Scientist: The starting design is a nanobody against UPF0758 protein CT0611 from Chlorobaculum tepidum.

Target: MNLKVKGARDVFEYMKGRIPDETKEHLFVLFLSTKNQILRHETITIGTLTASLIHPREIFKAAIRESAHSIILVHNHPSGDVQPSNADKQVTSILKKAGDLLQIELLDHVIVGNNDWFSFRDHALL

Starting nanobody: QLQLVESGGGLVQAGGSLRLSCTASGSIYAMGWFRQGPGKEREFVASITGRHGSTHYVDSVKGRFTISRDNAKNTLYLQMNSLKSEDTAVYYCAAKDYNYEYDTDHWGKGTRVTVSS

Computed backbone of the complex, before any changes:
């Protein structure tokens, strides 16, 4: 049975123990069913996030293969500061637009730290 | 059904201050202020969460605007200081349920802020 996520707290809890090296910045995508069950997750990048490293074609190709209804972005800030950078906002905007065009919605972008998270959705940025 | 009612807009001289209020008819978590200037797309201004009172601001308003909420009154505030002409816009209160199953944006009708020189 796949884990159902109801909000950003569930995404944060899901990512516990799933970040291979917490000293490095990782970007993940979660592929979700129509019932917001996590089908699987995939690592997109490792290292400092920039918009030039994001390839919507590859992300949404994977989403289509998974029959995902929607996606969630997750990344960690090794510093523990969960405030979004300008690069985080740019990546979110790009993938939001691509998802709207393909009708595979970007439900949230969750930045995880040690014991806290920042949700773009919870801050009305999505 | 959630309803959001903004108030506090008006005409103010550059350098002046206004305080906007948004009263919600029910409890919600993700609340924020957006604005739409003449001929422009609606843009994010500031947000605050109910969990820790975490805030976020667009760079152009940092240090001048302060978002806050009074959970007992279900009321969101935006204190706007050192107002500039580019702050002229209709300001909208927005809310979204934290639960992904309720993917519905809620918007108020807006309150107009005009900053004159």
């Amino acid at each position: 049975m796949n884990l159902k996520v109801k909000g950003a707290r569930d995404v944060f809890e899901y990512m516990k123990g799933r970040i291979p090296d917490e000293t490095k910045e990782h970007l993940f995508v979660l592929f979700l069913s129509t019932k917001n069950q996590i089908l699987r997750h995939e690592t997109i990048t490792i290292g400092t996030l920039t918009a030039s490293l994001i390839h919507p074609r590859e992300i949404f190709k994977a989403a289509i293969r998974e029959s995902a209804h929607s996606i969630i972005l997750v990344h960690n800030h090794p510093s523990g500061d969960v405030q979004p950078s300008n690069a985080d906002k740019q990546v979110t905007s790009i993938l939001k637009k691509a998802g709207d065009l393909l009708q595979i919605e970007l439900l949230d972008h969750v930045i995880v730290g040690n014991n806290d998270w920042f949700s773009f959705r919870d801050h009305a940025l999505l | 059904q959630l309803q959001l009612v903004e108030s506090g807009g008006g005409l103010v001289q550059a350098g002046g201050s206004l305080r906007l209020s948004c009263t919600a008819s029910g409890s919600i978590y993700a609340m924020g202020w957006f604005r739409q200037g003449p001929g422009k797309e609606r843009e994010f201004v500031a947000s605050i969460t109910g969990r820790h009172g975490s805030t976020h601001y667009v760079d152009s308003v940092k240090g001048r605007f302060t978002i806050s909420r009074d959970n007992a009154k279900n009321t969101l505030y935006l204190q706007m200081n050192s107002l500039k002409s580019e702050d002229t816009a209709v300001y909208y209160c927005a809310a979204k349920d934290y639960n992904y199953e309720y993917d519905t944006d809620h918007w108020g009708k807006g309150t107009r802020v005009t900053v004159s020189s």

How does it sit?

Colleague: All structures and outcomes here are computed, with no affinity measured. Numbering is sequential along each chain, not by an antibody scheme. The binder's Tyr100 nestles among target residues including Val11, Ile72 and Leu107, and hydrogen bonds to Asp108. The binder's Ser47, Thr49 and His56 gather around the target's His123.

Scientist: Does H56Y compromise recognition of the target?

Colleague: No, predicted recognition improves. The binder's His56 hydrogen bonds to the target's Gln83 and Lys89. Tyrosine keeps the Lys89 bond, rests against Gln83, and still covers Pro84, Phe118, His123 and Leu125. Its larger ring may suit this largely hydrophobic patch, though the pose also changes. H56Y is carried forward.

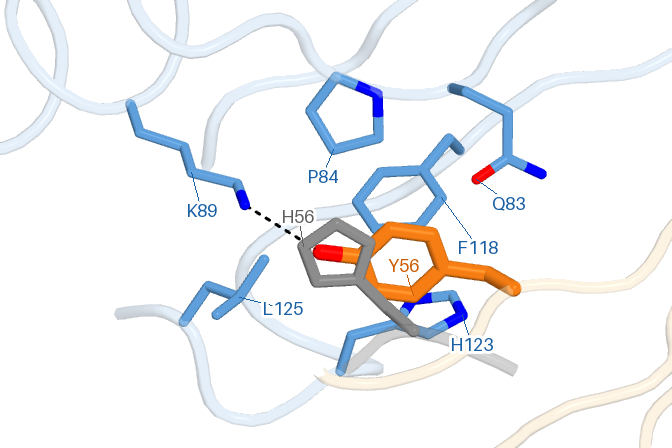
H56Y, with the old side chain gray, the new one orange, and target residues Gln83, Pro84, Lys89, Phe118, His123 and Leu125 blue. Only one of the repeated predictions is pictured each time, with dashes for its possible hydrogen bonds; some don't hold up in repeat predictions, and the text doesn't count them.

Scientist: Rate S47T: helps, hurts, or neutral?

Colleague: Neutral, by prediction. The binder's Ser47 hydrogen bonds to the target's His123, whereas threonine simply leans against it. That bond seems dispensable when another contact takes its place. Ser47 stays.

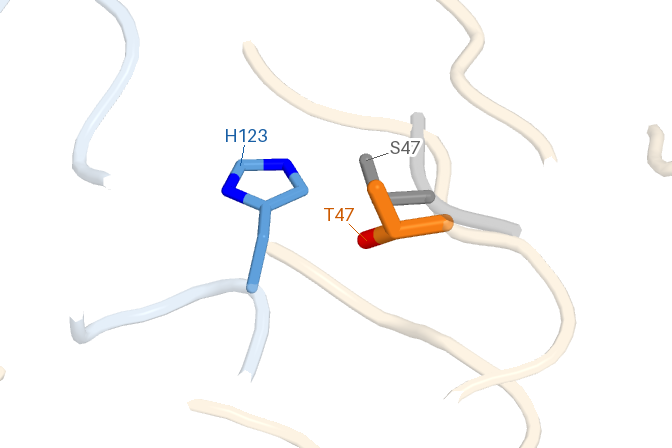
S47T beside the target's His123.

Scientist: Compared with the best design so far, does the S47G version bind better?

Colleague: No, predicted binding declines sharply. Glycine removes the side chain that reaches the target's His123, and no reliable pose emerges. Since threonine is tolerated, the position may need a small side chain, or glycine may loosen the backbone. Ser47 is kept.

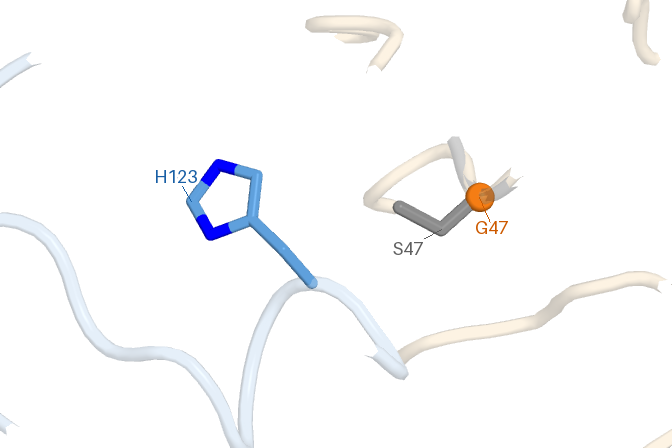
S47G and the target's His123, with the old binder laid onto the new pose.

Scientist: Good or bad for binding: I48L?

Colleague: Neither, in the model. Neither isoleucine nor leucine at binder position 48 makes lasting contact with the target, so a similar hydrophobic side chain plausibly matters little, despite some rearranged contacts nearby. Ile48 remains.

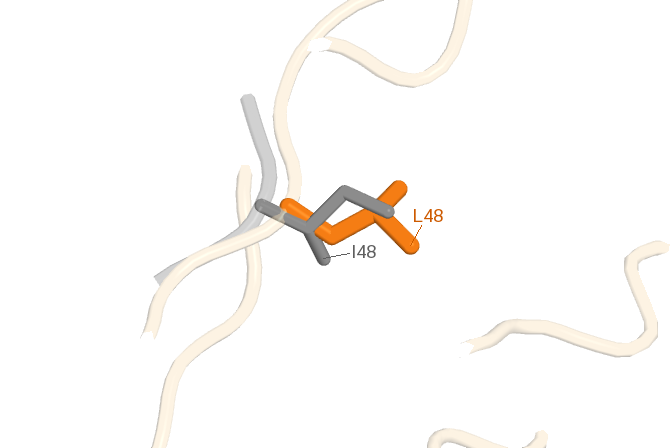
I48L, with no target residue near enough to draw.

Scientist: Does S54Q reduce how well the binder holds on?

Colleague: Yes, the predicted hold is reduced. The binder's Ser54 hydrogen bonds to the target's Asp116, while the longer glutamine bonds to Asp81 instead. Elsewhere, binder Tyr56 loses contact with target His123, and binder Asp59 loses its salt bridge to target Lys89. The extra reach may unsettle this region, although binder Tyr29 gains bonds. The mutation is dropped.

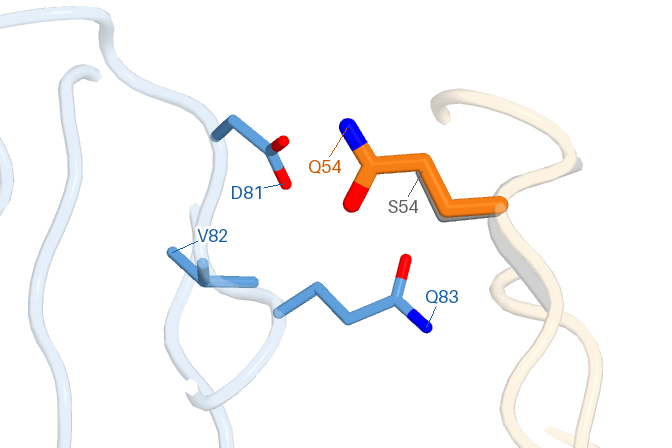
S54Q with the target's Asp81, Val82 and Gln83, the old binder laid onto the new pose.

Scientist: Is recognition compromised by T55Q?

Colleague: No, modelled recognition is essentially unaffected. Binder residue 55 hydrogen bonds to the target's Gln83 through its backbone, which glutamine supplies as readily as threonine. The best design so far still carries only H56Y.

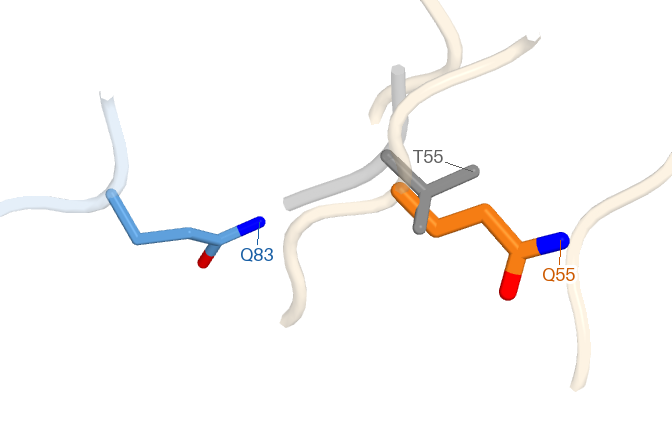
T55Q next to the target's Gln83.

Scientist: How would you rate K96R+T104Y?

Colleague: It helps greatly, by prediction. Arginine keeps the salt bridge that the binder's Lys96 makes with the target's Asp122, though it lies near the like-charged Arg121. The binder's Thr104 has no stable contact, but tyrosine reaches the target, hydrogen bonding to the Asp122 backbone and lying against Ala124.

The pose shifts, bringing binder Tyr29 onto target Asp122 and binder Phe44 onto target Ala124. A fuller grip on this stretch probably explains the gain, but the trial cannot divide the credit between the mutations. Both are carried forward.

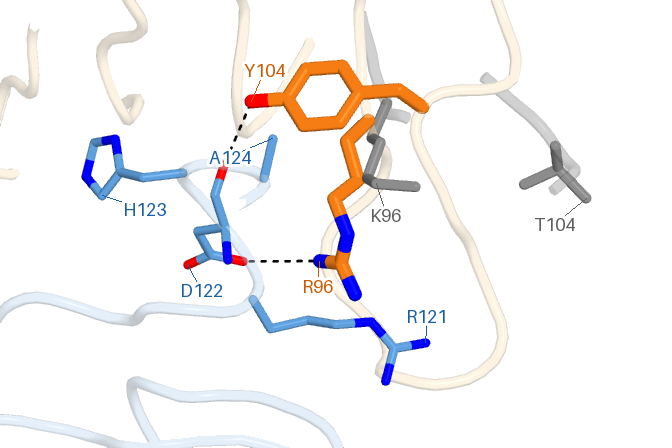
K96R+T104Y with the target's Arg121, Asp122, His123 and Ala124, the old binder laid onto the new pose.

Scientist: Does R96D+N99A improve binding over the best design so far?

Colleague: No, computed binding falls steeply, and the binder has no dependable placement. Aspartate at binder position 96 replaces a salt bridge partner for the target's Asp122 with a charge likely to repel it. The binder's Asn99 only grazes the target's Lys6, but its replacement could also contribute. Neither mutation is kept.

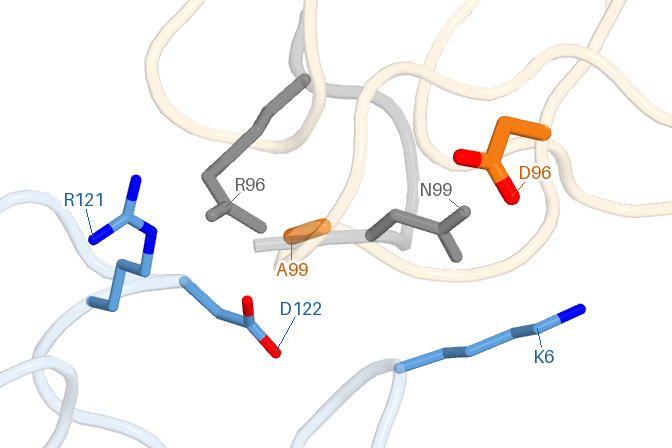
R96D+N99A with the target's Lys6, Arg121 and Asp122.

Scientist: Is S47T+T49V good or bad for binding?

Colleague: Bad, the prediction says. Binder position 47 again loses its hydrogen bond to the target's His123 while staying in contact. Valine touches the target's Asp122 and His123 just as the binder's Thr49 does, but lacks a hydroxyl, which may suit these polar neighbours less well. S47T alone is neutral in an earlier design, which casts suspicion on T49V without isolating it. Both are dropped.

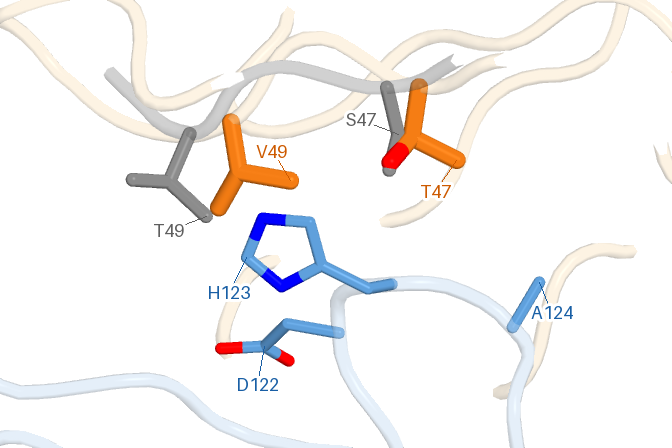
S47T+T49V with the target's Asp122, His123 and Ala124.

Scientist: Does N99A+Y100H loosen the binder's hold?

Colleague: Yes, the expected hold is far weaker, with no trustworthy pose. The binder's Tyr100 fits against the target's Val5, Lys6, Gly7, Ile72 and Arg121, and hydrogen bonds to Asp108 and the Ala8 backbone. The shorter histidine probably cannot fill that space and reach those partners. The binder's Asn99 has little contact to lose, yet N99A appears in this decline and an earlier one, so it cannot be cleared. The pair is discarded.

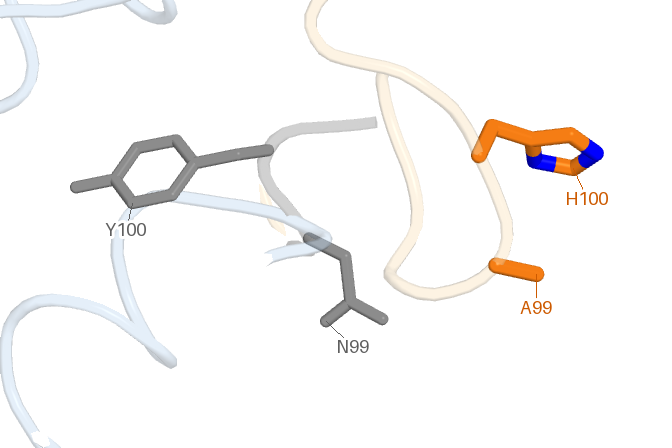
N99A+Y100H, with the old binder laid onto the new pose and no target residue near enough to draw.

Scientist: Does R51D+N99G compromise recognition?

Colleague: No, recognition is predicted to improve. The binder's Arg51 sits near the target's Arg9, and aspartate removes that pairing of like charges while only brushing Arg9 and Trp117. Glycine at binder position 99 skims the target's Lys6, as asparagine does, and also Gly7. Relief of repulsion is a plausible cause, as is a loop that bends more easily. Both mutations are carried forward.

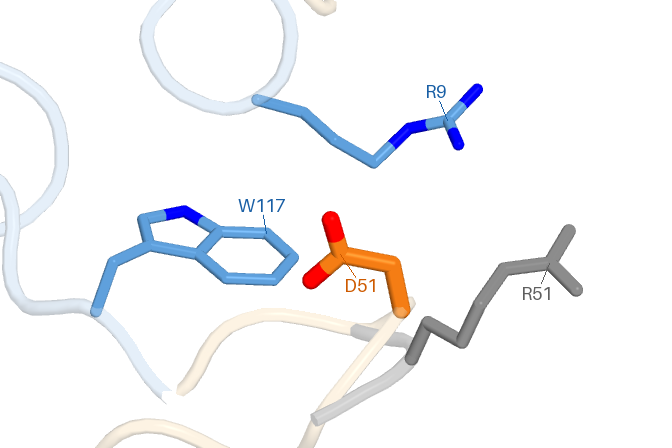
R51D with the target's Arg9 and Trp117.

Scientist: Does H52M+R96Q help, hurt, or make no difference?

Colleague: It hurts predicted binding. The binder's His52 lies against the target's Trp117 and hydrogen bonds to its backbone. Methionine touches Trp117 and Asp116 but loses the bond. Glutamine at binder position 96 gives up the salt bridge to the target's Asp122, leaving only faint contact. Either lost polar interaction could be responsible, and His52 and Arg96 stay.

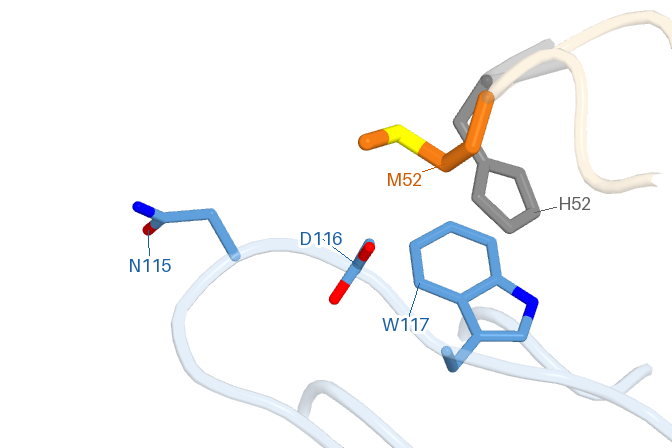
H52M with the target's Asn115, Asp116 and Trp117.

Scientist: Against the best design so far, is binding improved with T55L+Y56H?

Colleague: No, modelled binding is on a par. Leucine at binder position 55 preserves the backbone bond to the target's Gln83. Histidine at 56 still meets the target's Phe118, His123 and Leu125, but loses Pro84 and Lys89. Given tyrosine's earlier advantage, the contacts don't explain why this costs so little. Thr55 and Tyr56 remain.

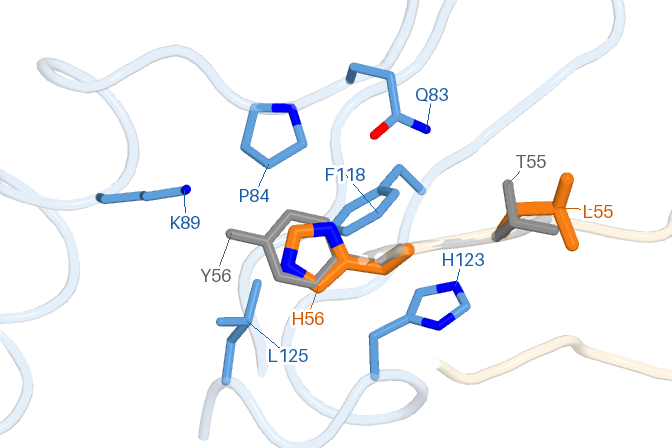
T55L+Y56H with the target's Gln83, Pro84, Lys89, Phe118, His123 and Leu125.

Scientist: Good or bad for binding: R96E+G99Y?

Colleague: Very bad, by prediction, leaving no credible pose. Glutamate at binder position 96 would likely repel the target's Asp122, the arginine's salt bridge partner. Tyrosine may also crowd the spot where the binder's Gly99 passes the target's Lys6 and Gly7. Neither is adopted.

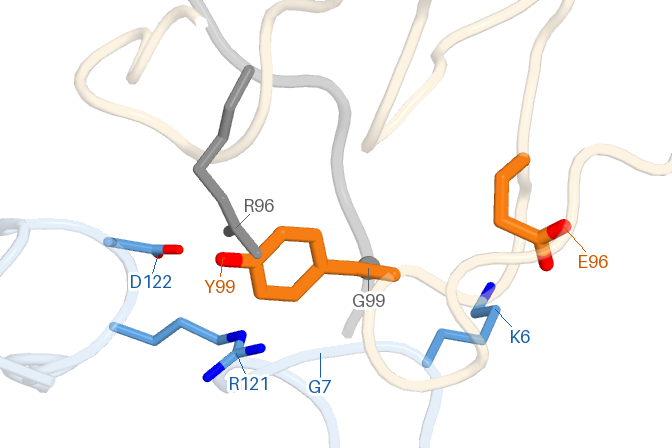
R96E+G99Y with the target's Lys6, Gly7, Arg121 and Asp122.

Scientist: Which design is best overall?

Colleague: The one carrying R51D+H56Y+K96R+N99G+T104Y. Its predicted binding is far better than the starting design's, and its interface is modelled with confidence.

Final nanobody: QLQLVESGGGLVQAGGSLRLSCTASGSIYAMGWFRQGPGKEREFVASITGDHGSTYYVDSVKGRFTISRDNAKNTLYLQMNSLKSEDTAVYYCAARDYGYEYDYDHWGKGTRVTVSS

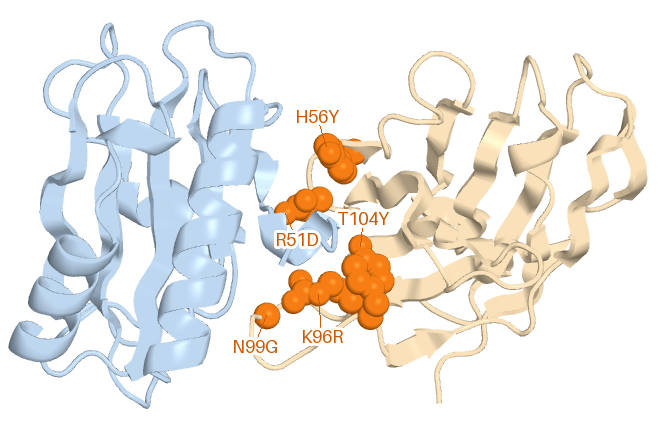
The final complex, with the target pale blue, the binder pale orange, and side chains that differ from the start as orange spheres.

Scientist: What does this target want from a binder?

Colleague: The predictions favor tyrosines that combine ring contact with hydrogen bonds. The binder's Tyr98 and Tyr100 hold the target's stretch from Lys6 to Val11, binder Tyr56 covers the patch around target Phe118, and binder Tyr29 and Tyr104 engage target Asp122. Histidine can serve at 56, at least alongside Leu55.

On the binder they also favor a positive residue at 96 for the target's Asp122, small hydroxyl side chains at 47, 49 and 54, histidine at 52, and Asp51 together with Gly99. Positions 48 and 55 tolerate the substitutions tried. They disfavor glycine at 47 and glutamine at 54 and, on evidence from paired mutations only, an acidic or neutral residue at 96, histidine at 100, and a positive charge near the target's Arg9.